# A nanobody against ribosome-binding factor A

The target was ribosome-binding factor A from Fulvimarina manganoxydans.

Target sequence: MRDDMDRIETLIRSRIEEDFTNVPIVRVDVKPDTDEDGEDILWVRVIFDGQPADLDRRAVLKSIGRLRDVLEDIDVYDFPVISFASLADVHAASSA

Starting nanobody, numbered sequentially along the chain: EVQLVESGGGLVQAGGSLRLSCVASGIDIDDSIIAWYRQPPGNERDWVATIFGDDKEYADSVKGRFTVSRDNAKNTLYLQMNSLEPEDTATYYCWDYFRAIWGQGTLVTVSS

All structures and binding effects here were computed, and would need experiments to confirm them.

## The CDR3 aromatics and neighbouring loops

Following I to R at position 51, D to L at 55 and F to Y at 98, the nanobody was predicted to bind less tightly. Its Y98 gained a hydrogen bond to target D89 but lost F98's packing on target L55, while its Y97 left target V60. New packing from position 55 on target R57 and L61 apparently did not compensate.

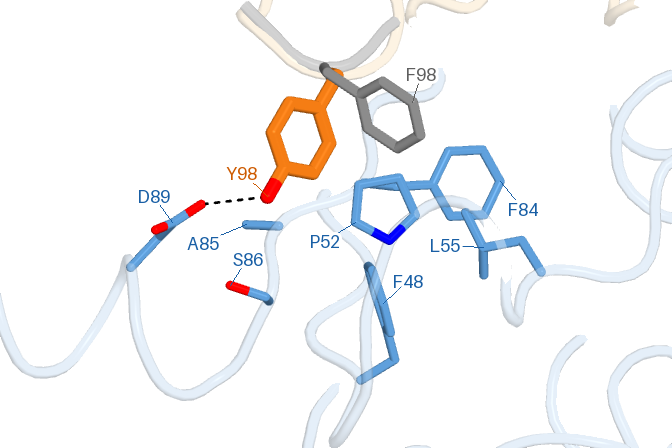
F to Y at position 98 near target P52, L55, F84 and D89, with the old side chain gray, the new one orange and target residues blue. In every panel, a dashed line is a polar contact in that particular model; the discussion ignores those that don't recur across predictions.

The predicted effect of K to V at position 56 and Y to F at 97 was favorable, and this variant became the parent sequence. Position 56 only grazed the target. F97 kept its backbone hydrogen bond to target F84 and traded packing on V60 for I82, which the binder's W95 now also packed against. Shedding a hydroxyl may have suited this hydrophobic patch.

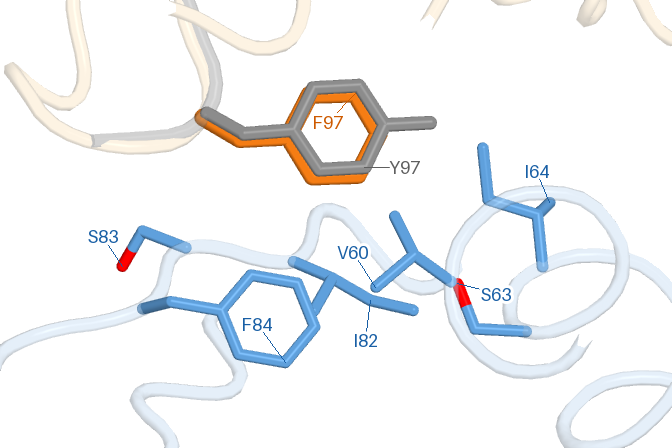
Y to F at position 97 beside target V60, I82 and F84.

Carrying F to G at position 52, E to S at 57 and A to L at 100, the binder was probably far weaker, and could not be placed reliably on the target. The mutations removed a ring lying across target R57, V60 and L61, along with salt bridges to R58 and K62.

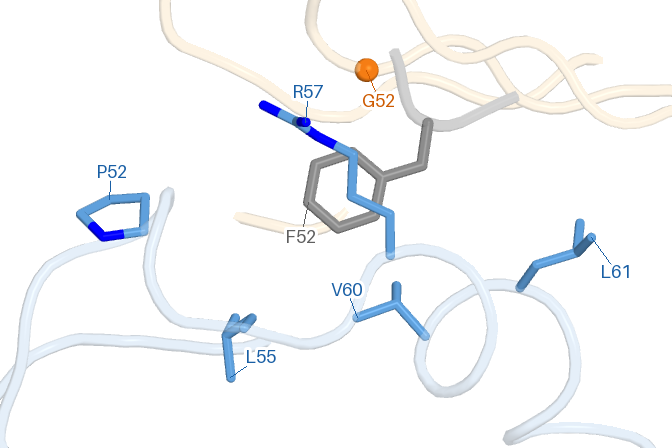
F to G at position 52 beside target R57, V60 and L61.

With I to L at position 33, D to L at 54, F to N at 97 and F to Q at 98, predicted binding weakened sharply, leaving no dependable complex. Polar amides were plausibly poor substitutes for two rings that had covered target P52, L55, I82 and F84.

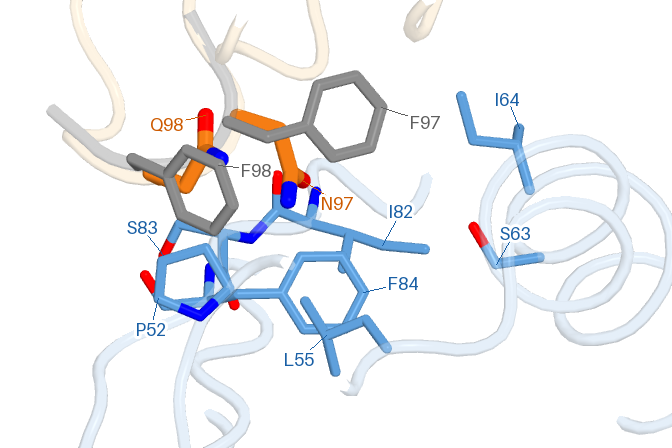
F to N at position 97 and F to Q at 98, laid onto the parent's pose near target P52, L55, I82 and F84.

## CDR1 and CDR2 against the target's helix

There was reason to expect that I to M at position 33 and I to E at 51 made binding weaker. M33 reached target F84 as well as V60, but the binder's F52 lost V60. Position 51 hardly met the target, so any cost there may have arisen within the nanobody's fold.

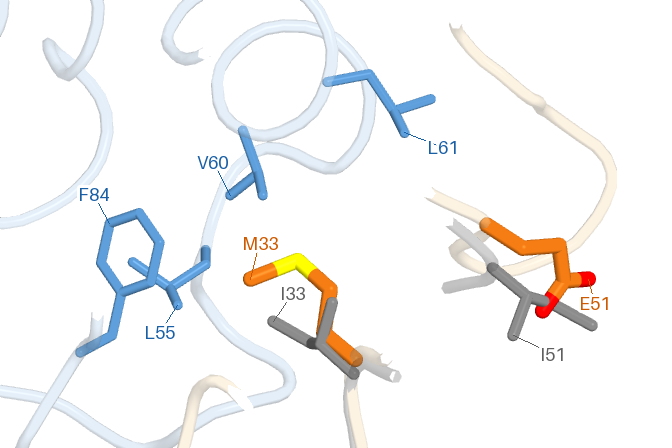
I to M at position 33 and I to E at 51 near target V60, L61 and F84.

The variant with F to L at position 52, D to G at 54, V to W at 56 and F to L at 98 was predicted to bind about as tightly as the parent sequence, which was retained. L52 preserved the packing on target R57, V60 and L61 and added a backbone hydrogen bond to R57. L98 held target P52 and F84, though not L55, and positions 54 and 56 stayed peripheral. Here leucine seemed an adequate stand-in for both rings.

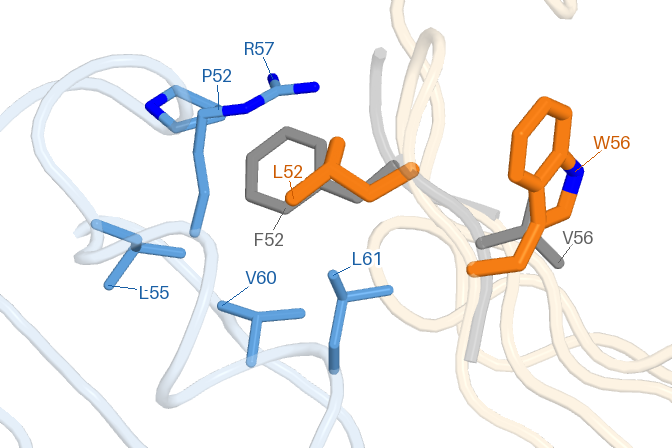
F to L at position 52 and V to W at 56 near target R57, V60 and L61.

Following T to E at position 50, I to M at 51 and F to D at 98, predicted binding fell steeply and no trustworthy pose emerged. T50 had rested on target L61, and F98 on P52, L55 and F84. Burying carboxylates against such nonpolar surfaces would probably be costly.

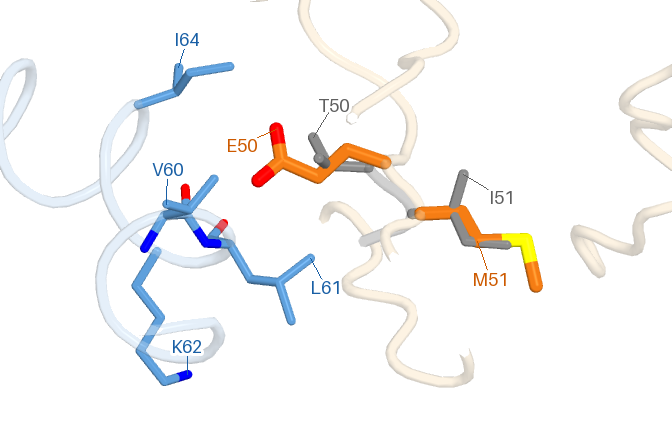
T to E at position 50 and I to M at 51, laid onto the parent's pose near target L61 and I64.

The modelled effect of G to R at position 53 and D to N at 55 was detrimental. Both residues packed more closely, R53 on target R57 and N55 on target L61. However, the mutations put a positive charge beside that arginine and removed a nearby negative one, suggesting an electrostatic penalty.

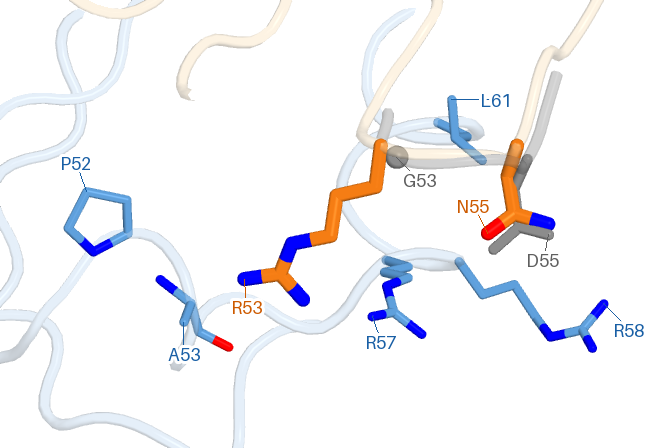
G to R at position 53 and D to N at 55 near target R57, R58 and L61.

## The strand edge and the adjoining helix

Carrying E to Y at position 57 and F to S at 97, the binder was probably weaker than the parent sequence. Y57 lay along target L61, K62 and G65 but gave up the salt bridges. S97 kept the backbone bond to target F84 and added a hydrogen bond to the I82 backbone, yet lost the ring's packing on both.

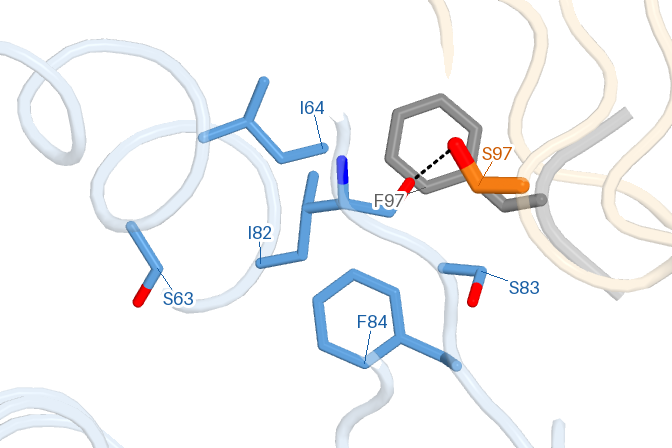
F to S at position 97 beside target I82 and F84.

With I to L at position 33, E to A at 57 and F to H at 97, predicted binding improved, giving a new parent sequence. H97 made the same hydrogen bonds as serine while also packing on target I64. L33 extended from target V60 to I64 and F84, and the binder's T50 reached I64 too. A57 still touched target L61, so the salt bridges from that position appeared dispensable.

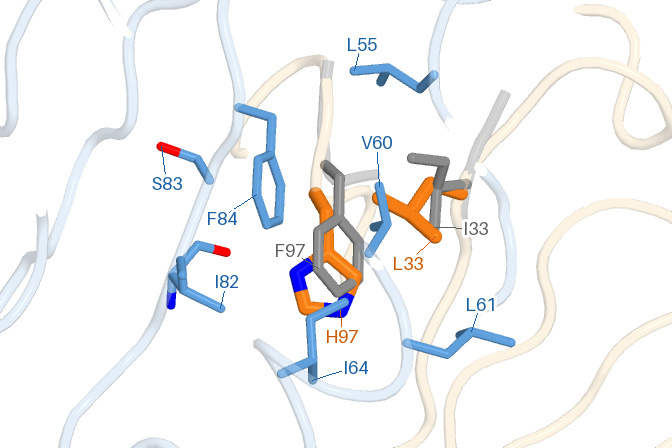
F to H at position 97 and I to L at 33 around target V60, I64, I82 and F84.

## The CDR2 turn and the hydrophobic centre

There was reason to expect that G to P at position 53 and V to G at 56 made binding much weaker, with no reliable pose. Both original residues had only brushed the target, so contacts did not explain this. Proline may have distorted a turn that needed glycine.

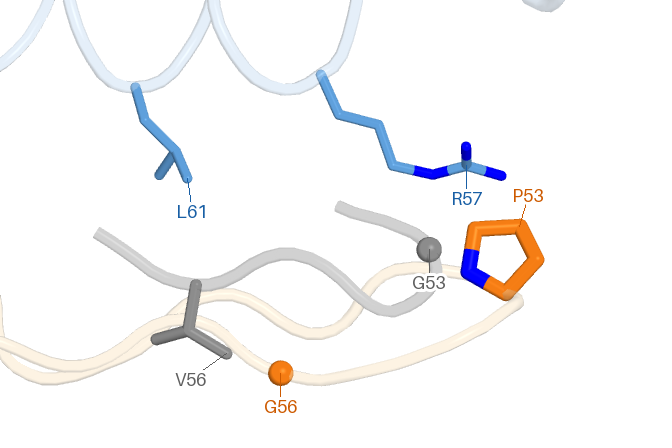
G to P at position 53 and V to G at 56 near target R57 and L61.

Taken together, L to M at position 33, F to L at 52, G to R at 53 and F to Y at 98 were predicted to bind far less tightly, and the complex could not be modelled with confidence. Three of these positions had covered the hydrophobic surface around target L55, V60 and F84. L52 had been tolerated earlier, whereas M33, R53 and Y98 had each appeared in a variant predicted to be weaker.

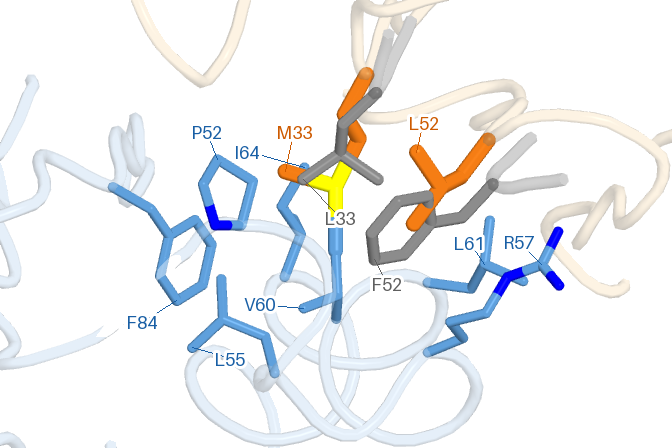
F to L at position 52 and L to M at 33 near target L55, V60, L61 and F84.

Following F to Y at position 52 and D to S at 55, the nanobody was expected to bind less tightly. Y52 hydrogen-bonded to the backbone of target P52 but left target L55. S55 lost the packing and salt bridge that aspartate now made with target R58, and the binder's Q39 lost its hydrogen bond to target D37.

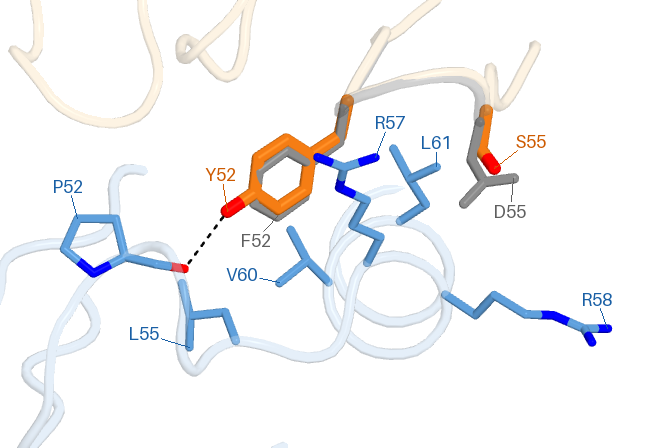
F to Y at position 52 and D to S at 55 near target P52, L55 and R58.

The computed effect of L to G at position 33, A to L at 57 and W to Y at 95 was neutral, and the parent sequence stayed. G33 made no lasting contact, and L57 remained on target L61. Y95 kept target V81 but lost W43 and the hydrogen bond to the I82 backbone. The binder's F98 reached target F48, but the contacts did not really explain why such losses were tolerated.

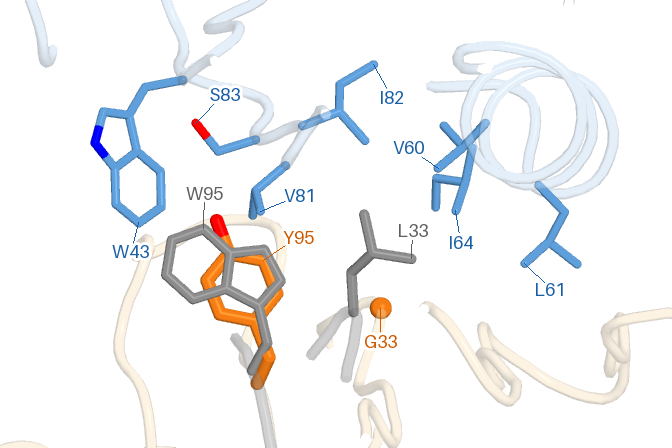
W to Y at position 95 and L to G at 33 near target W43, V60, V81 and I82.

Carrying F to Q at position 52 and V to F at 56, the binder was probably much weaker, with no credible placement. Position 56 had accepted a bulky tryptophan before, so the likelier cause was a polar amide facing target L55, V60 and L61.

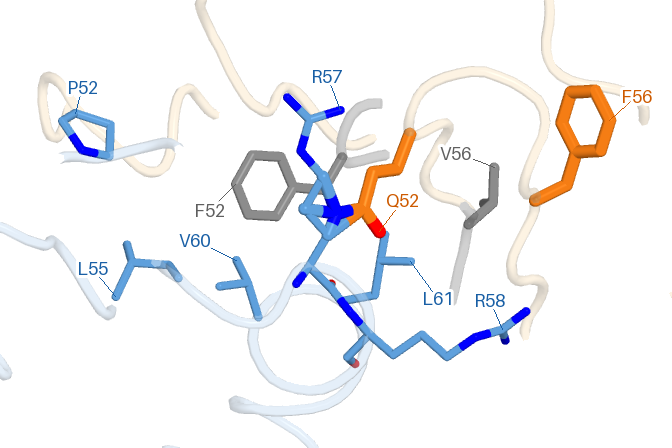
F to Q at position 52 and V to F at 56 near target L55, V60 and L61.

With T to D at position 50, F to I at 52 and G to L at 53, predicted binding dropped heavily and the pose became uncertain. This step put a charge where threonine had met target L61 and I64, removed the neighbouring ring and replaced the glycine. Any of these could have been responsible.

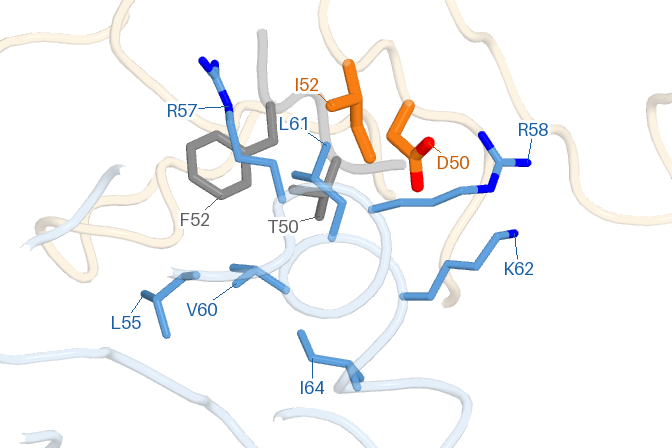
F to I at position 52 and T to D at 50 near target V60, L61 and I64.

## CDR3 and the rim of the interface

There was reason to expect that L to V at position 33, W to Y at 95, H to R at 97 and F to W at 98 made binding far weaker, and no convincing complex formed. Arginine may have fitted poorly where histidine met target I64 and I82, and tryptophan may have crowded target P52, L55 and F84.

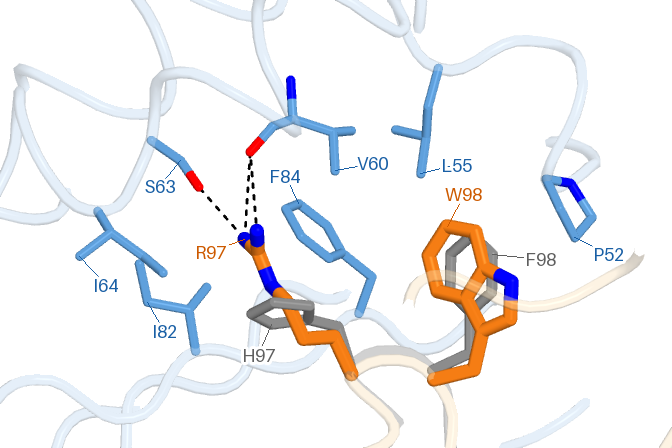
H to R at position 97 and F to W at 98 near target P52, I64, I82 and F84.

The variant with I to V at position 29, I to L at 34, D to M at 55 and V to T at 56 was predicted to bind more tightly, and was carried forward. M55 exchanged the salt bridge to target R58 for packing on both R57 and R58, plausibly along their aliphatic stems. The other three positions made little or no contact, though indirect contributions could not be excluded.

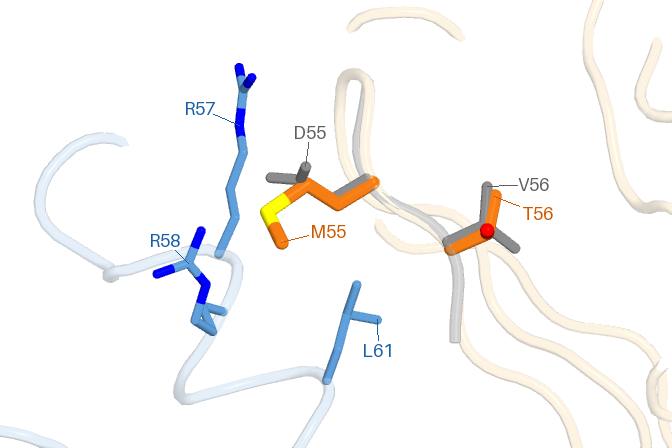
D to M at position 55 and V to T at 56 near target R57, R58 and L61.

## What the target wants

That variant was the best of the run, with a confidently modelled interface and far stronger predicted binding than the start.

Final nanobody: EVQLVESGGGLVQAGGSLRLSCVASGIDVDDSLLAWYRQPPGNERDWVATIFGDMTAYADSVKGRFTVSRDNAKNTLYLQMNSLEPEDTATYYCWDHFRAIWGQGTLVTVSS

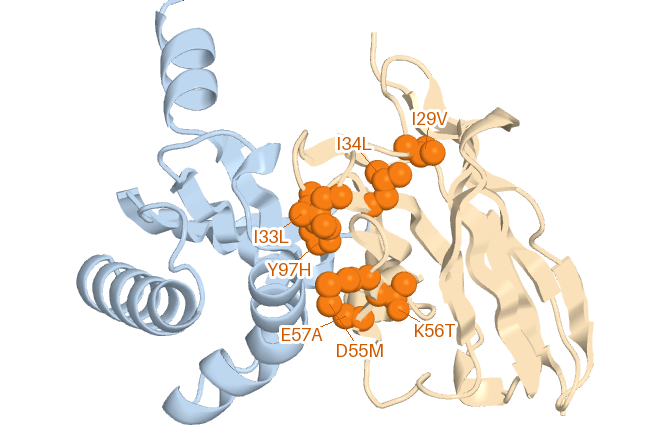
The whole final complex, with the target pale blue, the binder pale orange and side chains that differ from the start as orange spheres.

Because mutations came in groups, individual preferences remained inferences. The predictions favored hydrophobic cover of the target's P52, L55, V60, L61, I64 and F84, supplied by the binder's F52 and F98 with L33 between them. Leucine could replace both rings in one variant. At binder position 97, they favored a compact ring with its backbone paired to target F84, and histidine added a hydrogen bond to the I82 backbone. The binder's W95 and W102 covered target W43 and V81, although tyrosine at 95 and glycine at 33 were tolerated together.

At the rim, the predictions favored methionine at binder position 55 and alanine at 57, with salt bridges from the binder's D54 and D46 to target R57 and R68. They argued against acids at binder position 50, polar or charged replacements at 52 and 98, and any of the tested substitutions for I51 or G53.